Researcher: The target is bacterial tyrosyl-tRNA synthetase: MRKTIPFLFLLLLSLSAMAQKHCISGYVMDAAIEASNILFGKSTKEGLEKLDEATFLDIFDGVPQEHITRTDLEAGIPIVDFMAVNTQIFPSKGEARKMTQANGVSVNKEKVTLDKMMTPEDLIDGKYILMQKGKKNYYLVVVE

The starting nanobody is: EVQLVESGGGLVQAGGSLRLSCVASGIDYSLEYMAWYRQPPGNERDWVATIRGDKTNYADSVKGRFTVSRDNAKNTLYLQMNSLEPEDTATYYCWDVLRQIWGQGTLVTVSS

Computed backbone of the complex, before any changes:
Amino acid sequence: MRKTIPFLFLLLLSLSAMAQKHCISGYVMDAAIEASNILFGKSTKEGLEKLDEATFLDIFDGVPQEHITRTDLEAGIPIVDFMAVNTQIFPSKGEARKMTQANGVSVNKEKVTLDKMMTPEDLIDGKYILMQKGKKNYYLVVVE
Amino acid sequence: EVQLVESGGGLVQAGGSLRLSCVASGIDYSLEYMAWYRQPPGNERDWVATIRGDKTNYADSVKGRFTVSRDNAKNTLYLQMNSLEPEDTATYYCWDVLRQIWGQGTLVTVSS
Repeated sequence: MRKTIPFLFLLLLSLSAMAQKHCISGYVMDAAIEASNILFGKSTKEGLEKLDEATFLDIFDGVPQEHITRTDLEAGIPIVDFMAVNTQIFPSKGEARKMTQANGVSVNKEKVTLDKMMTPEDLIDGKYILMQKGKKNYYLVVVE
Repeated sequence: EVQLVESGGGLVQAGGSLRLSCVASGIDYSLEYMAWYRQPPGNERDWVATIRGDKTNYADSVKGRFTVSRDNAKNTLYLQMNSLEPEDTATYYCWDVLRQIWGQGTLVTVSS
């Protein structure tokens, strides 16, 4: 019956620790599976948004961080400028543009195109944006 | 049918000014989330400025020289361009972010 629950807040690696598995609480089970899916590429944006902040930070401990101000984000920044000017995720706009055109850039686990404008609607917990270039290169953007 | 039409481009000397207009047509049209882009000859289209509600933002290369604004009564988006440099030479496009509609562009040429 709970197999139809949206994919949220899970840690699946079943580190056997299974650890935060609670037979009764779907949210704790969902968090364990969602964390595993994020690490292994099976998550959704909705899953990221439903993680509690402590779990989110634990999953991305050790991921490179970039920092921007909330003011820079409020009117919107195109994806290329966000990645190559406001942050150092790419060393140049040209490289950011090429990777985005090749479907190699994700924001909060969703592929984006060159038309993407980064706005406060992209914030997780009002503070974070998860950037990904290629399959495994994650960057946590902290918005302050 | 919604259309965006830019105007006001032309030839101007370095140091000069131009004001571009982008007129939106259509019933119930809103200019709440709009942007200006430019495409220099032989190059990719680059972001210039965004206006979203009362908030604006600008590419570093134009900060302090360009100002985006709108007049809702006229359904017109403006780009005031001051202290123009030869590197500002481009076709300028307005972009409706929500509707994902480009204008046809207006050419600005800045001579040295």

Modeller: All structures and binding outcomes here are computed predictions, not measurements.

Researcher: Numbering sequentially along each chain, the binder's V97 in CDR3 rests against the target's M117. Is binding enhanced by V97Y?

Modeller: No, predicted binding is greatly diminished. No reliable pose emerges, so the cause is uncertain, though a large ring may be hard to fit in these surroundings. The starting sequence remains the working design.

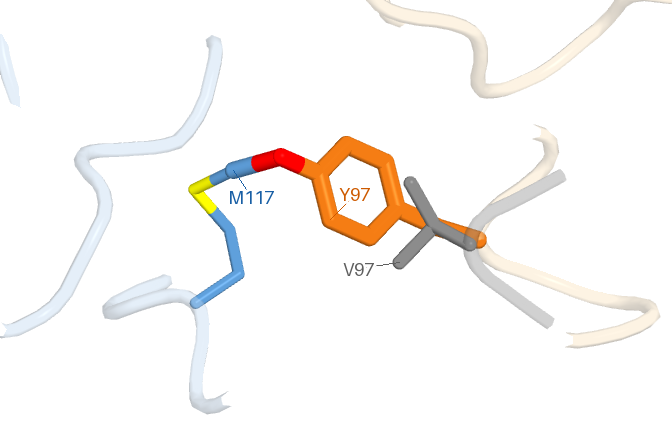
V97Y beside the target's M117, with the old side chain gray, the new one orange and target residues blue. Throughout, dashed lines are the polar contacts of just the one model drawn; a bond that most other predictions lack is treated as absent in the text.

Researcher: In CDR2, N57 hydrogen-bonds to the backbone of the target's D72. Characterise the effect of N57D together with V97H at the M117 contact.

Modeller: Unfavourable: predicted binding suffers badly, and the binder cannot be placed with confidence. Aspartate could repel D72, or histidine could fit poorly against methionine. Neither mutation is kept.

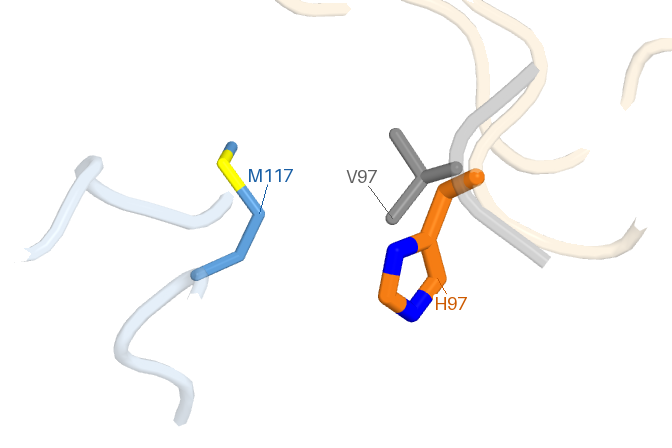
V97H near the target's M117, laid onto the earlier pose.

Researcher: Y33 in CDR1 grazes the target's A75, G76, M117 and T119, while T56 in CDR2 grazes A75. If we introduce Y33L and T56I, should we expect improvement?

Modeller: Yes, improvement is expected, and this becomes the working design. Both new residues only brush A75. The binder's D46 gains a salt bridge to the target's K93, while its R52 loses one to E121. These contacts don't clearly explain the gain.

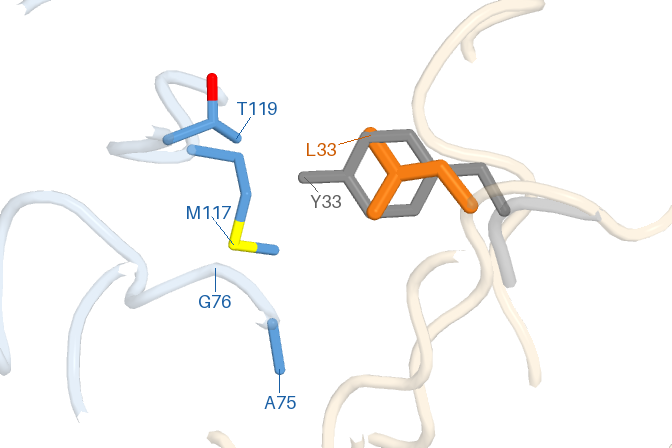
Y33L with the target's A75, G76, M117 and T119.

Researcher: R52 in CDR2 hydrogen-bonds to the target's E74 backbone and lies against A75 and P120. Is binding enhanced by R52L?

Modeller: No, it is predicted to fall sharply, with no dependable pose. Leucine's side chain cannot donate that hydrogen bond and lacks a positive charge to complement this acidic patch, which may explain the loss. R52 stays.

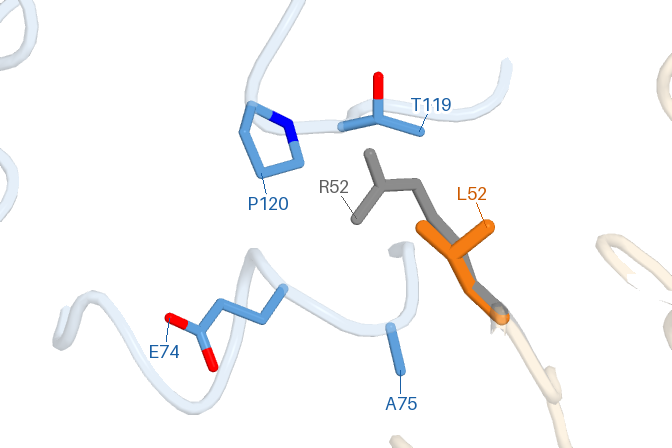
R52L laid onto the earlier pose, with the target's E74, A75, T119 and P120.

Researcher: I56 only skims the target's A75. What is the effect of reverting it with I56T?

Modeller: Favourable: predicted binding improves. Threonine skims A75 too, so contacts offer no explanation. This is the new working design, and since it differs from the start only by Y33L, that mutation is evidently helpful by itself.

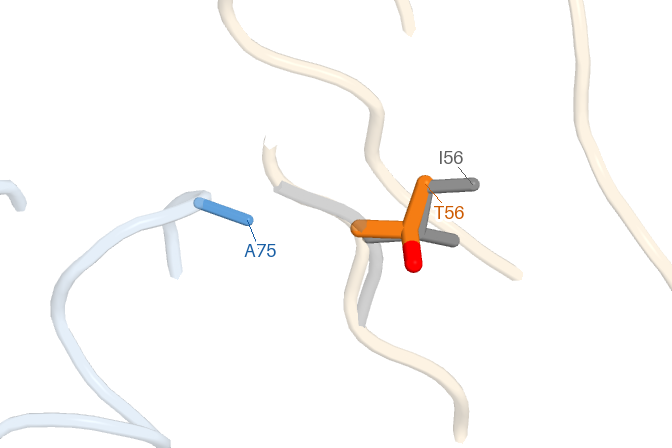
I56T beside the target's A75.

Researcher: R52 and N57 hydrogen-bond to the target's backbone at E74 and D72, respectively. With R52K and N57H, should we expect improvement?

Modeller: No, expect a steep decline. The complex has no trustworthy pose, and we keep neither mutation. Lysine preserves the charge but not arginine's flat, multi-donor tip, while histidine is bulkier than asparagine. Either could be responsible.

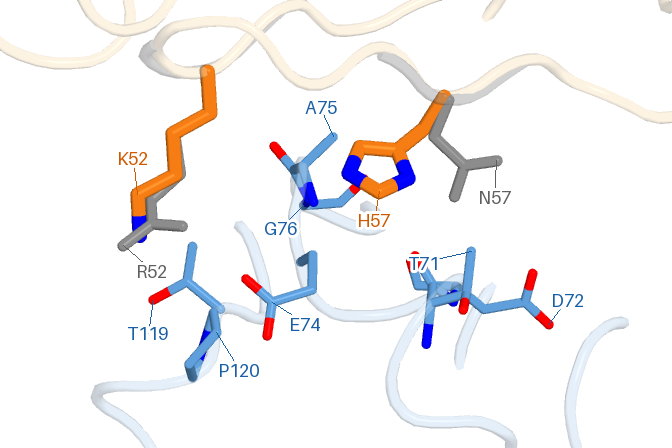
R52K and N57H laid onto the earlier pose, near the target's D72, E74, A75 and P120.

Researcher: T50 in CDR2 now sits against the target's A75, and Q100 in CDR3 lightly touches D115. Is binding enhanced by T50S with Q100K?

Modeller: No, predicted binding is essentially unaltered. S50 hydrogen-bonds to the backbone of A75 and G76, and K100 forms a salt bridge with D115, but the binder's D46 loses its bridge to the target's R97. Gains and losses may cancel, and the working design stands.

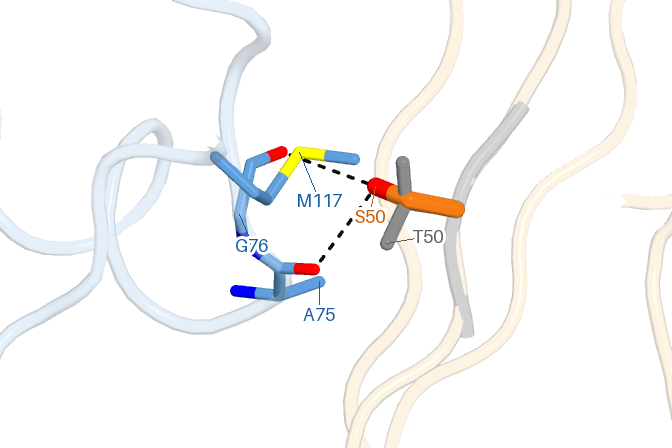
T50S with the target's A75, G76 and M117.

Researcher: Characterise T50D, again replacing the threonine that meets the target's A75.

Modeller: Strongly unfavourable in the prediction, which finds no convincing pose. Aspartate would probably bury a charge near backbone carbonyls, without a hydroxyl to donate a hydrogen bond. T50 stays.

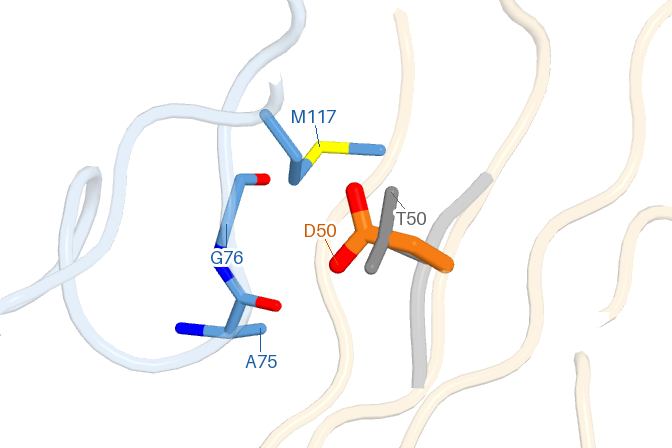
T50D laid onto the earlier pose, with the target's A75, G76 and M117.

Researcher: R52 meets the target's E74, A75 and P120, and Q100 brushes D115. Should we expect R52G with Q100I to improve the binder?

Modeller: No, expect a large decline, with the placement unresolved. Glycine removes the whole arginine side chain, a plausible cause, though isoleucine beside the charged D115 may contribute. Both are dropped.

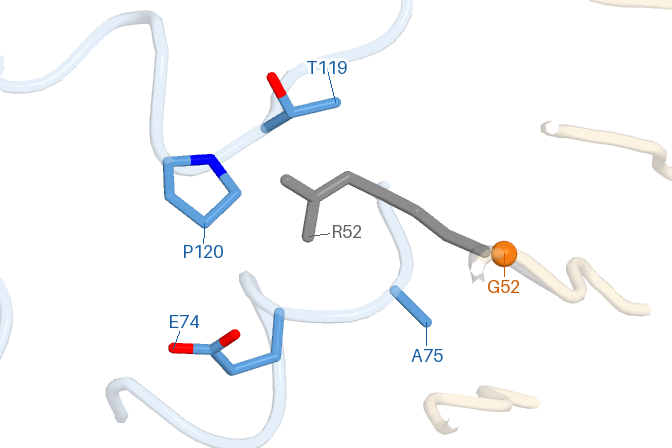
R52G laid onto the earlier pose, with the target's E74, A75, T119 and P120.

Researcher: Is binding enhanced by R52S with T56V, changing the E74 backbone contact and the light touch on the target's A75?

Modeller: No, modelled binding is much diminished, and no pose is credible. Serine is probably too short to stand in for arginine, although valine's share is unknown. The working design is unchanged.

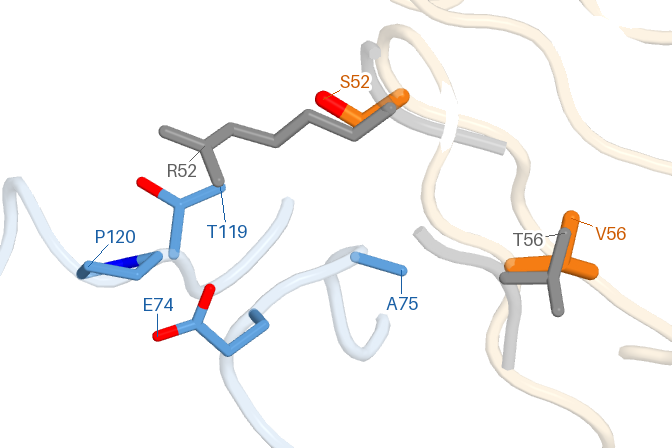
R52S and T56V with the target's E74, A75, T119 and P120.

Researcher: N57 bonds to the target's D72 backbone, and Q100 lies at the edge of D115. Characterise N57R with Q100E.

Modeller: Unfavourable: predicted binding suffers severely, leaving the binder's position uncertain. Arginine may be too long for this spot, and glutamate could repel D115. The two can't be separated, and neither is retained.

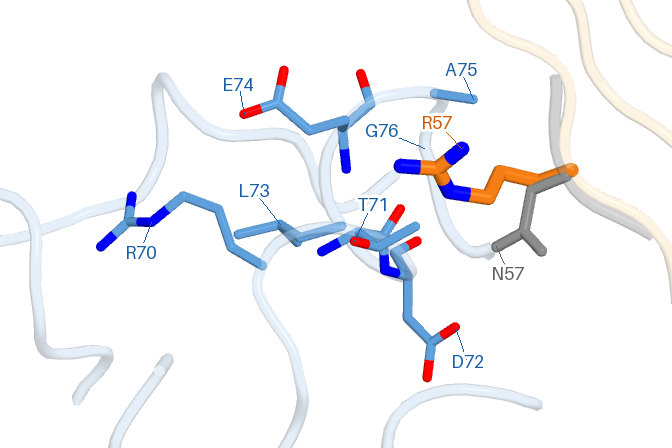
N57R laid onto the earlier pose, with the target's residues R70 through G76.

Researcher: If we introduce R52N and N57G, replacing the side chains that bond to the target's E74 and D72, should we expect improvement?

Modeller: No, expect a decline, though a milder one. N52 keeps the E74 backbone bond and the A75 contact but loses P120. G57 gives up the D72 bond and just grazes A75. Either loss could matter, and the working design stands.

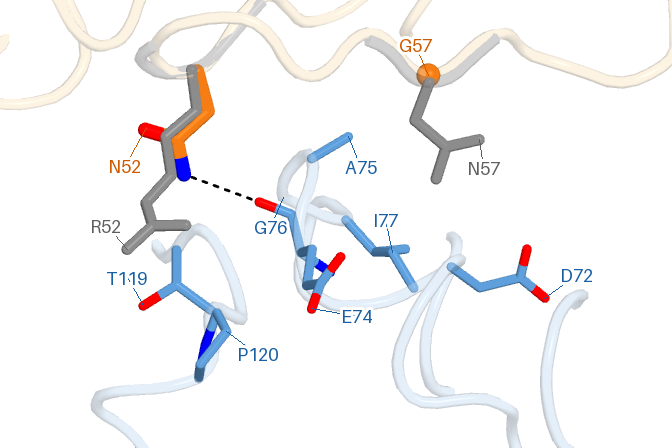
R52N and N57G with the target's D72, E74, A75 and P120.

Researcher: Is binding enhanced by N57G alone, at that bond to the target's D72?

Modeller: No, it is predicted to be essentially unaltered, so we keep N57. Glycine only brushes A75, while R52 gains contact with the target's T119. The D72 bond appears dispensable, which points to R52N as the main cost in the previous design.

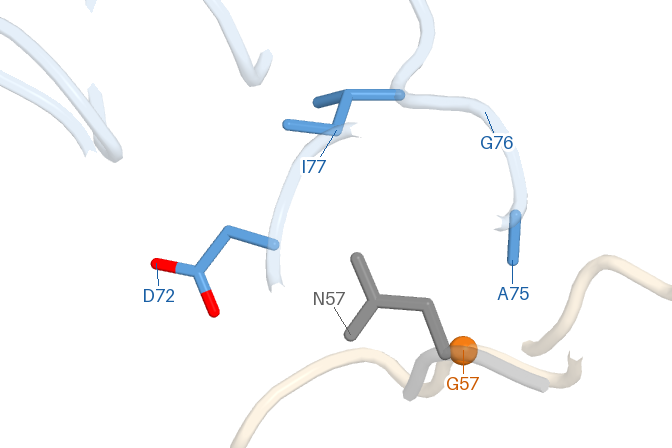
N57G with the target's D72, A75, G76 and I77.

Researcher: T50 rests against the target's A75, and V97 against M117. Characterise T50S combined with V97Y.

Modeller: Favourable: predicted binding improves, giving a new working design. S50 hydrogen-bonds to the A75 and G76 backbone. Y97 lies against the target's K116 and M117 and hydrogen-bonds to M117's backbone, while the binder's L33 also gains contact with M117.

V97Y fares badly in the starting sequence, so context matters. The smaller residues at 33 and 50 may leave room for the ring, but neither of this design's mutations is isolated on this background.

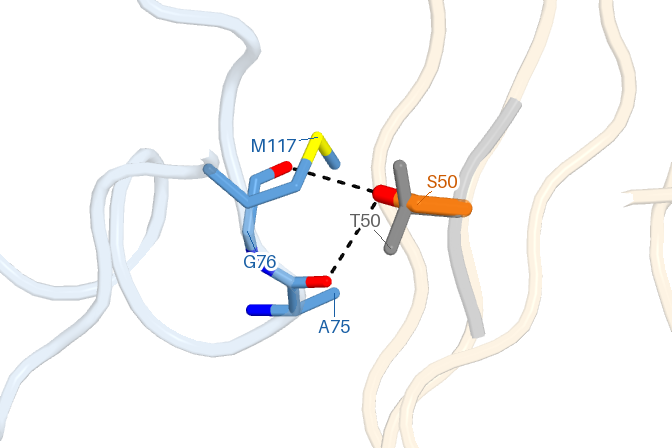
T50S with the target's A75, G76 and M117.

Researcher: L33 now presses against the target's M117, and Q100 against D115. With L33F and Q100K, should we expect improvement?

Modeller: No, expect no meaningful change. F33 touches G76, M117 and T119, and K100 forms a salt bridge with D115. R52 adds contact with T119 and a bridge to E121. The extra contacts bring no evident benefit, perhaps because exposed salt bridges repay little more than the cost of shedding water. Neither mutation is kept.

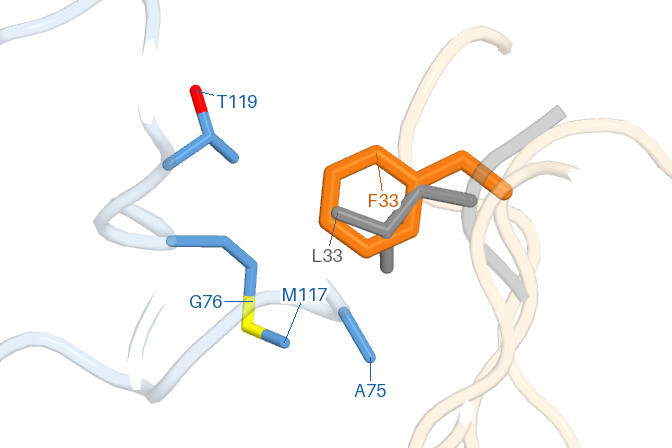
L33F with the target's A75, G76, M117 and T119.

Researcher: Which design is best overall?

Modeller: The one carrying Y33L, T50S and V97Y, which has a confidently modelled interface and is predicted to bind far better than the start: EVQLVESGGGLVQAGGSLRLSCVASGIDYSLELMAWYRQPPGNERDWVASIRGDKTNYADSVKGRFTVSRDNAKNTLYLQMNSLEPEDTATYYCWDYLRQIWGQGTLVTVSS

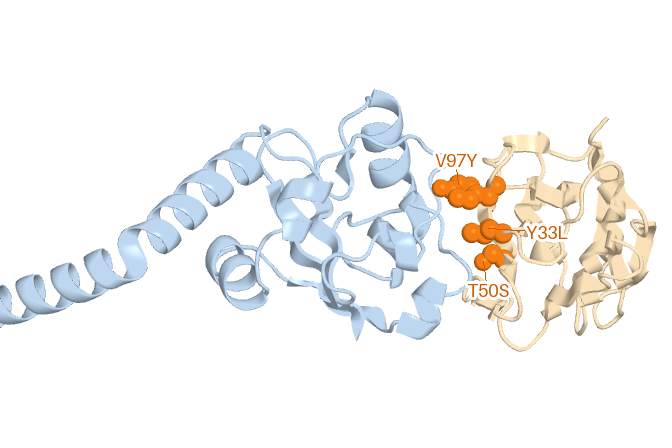
The final complex, with the target pale blue, the binder pale orange and side chains that differ from the start as orange spheres.

Researcher: What does this target want from a binder?

Modeller: The predictions favour hydrogen bonds to the target's backbone from E74 to G76, together with nonpolar packing around M117. Arginine at binder position 52 looks central, as every design replacing it fares worse. Position 50 suits a small hydroxyl side chain. Leucine at 33 is preferred to tyrosine, and tyrosine at 97 is favoured when accompanied by L33 and S50. The binder's W95 also meets D115 and M117, while framework W47 covers P78 and D81, though neither is varied.

Threonine is preferred to isoleucine at 56. Position 57 tolerates asparagine or glycine, whereas aspartate, histidine and arginine appear only in paired mutations with poor predictions. Avoid aspartate at 50, and don't count on extra salt bridges: both designs pairing K100 with the target's D115 leave predicted binding about the same.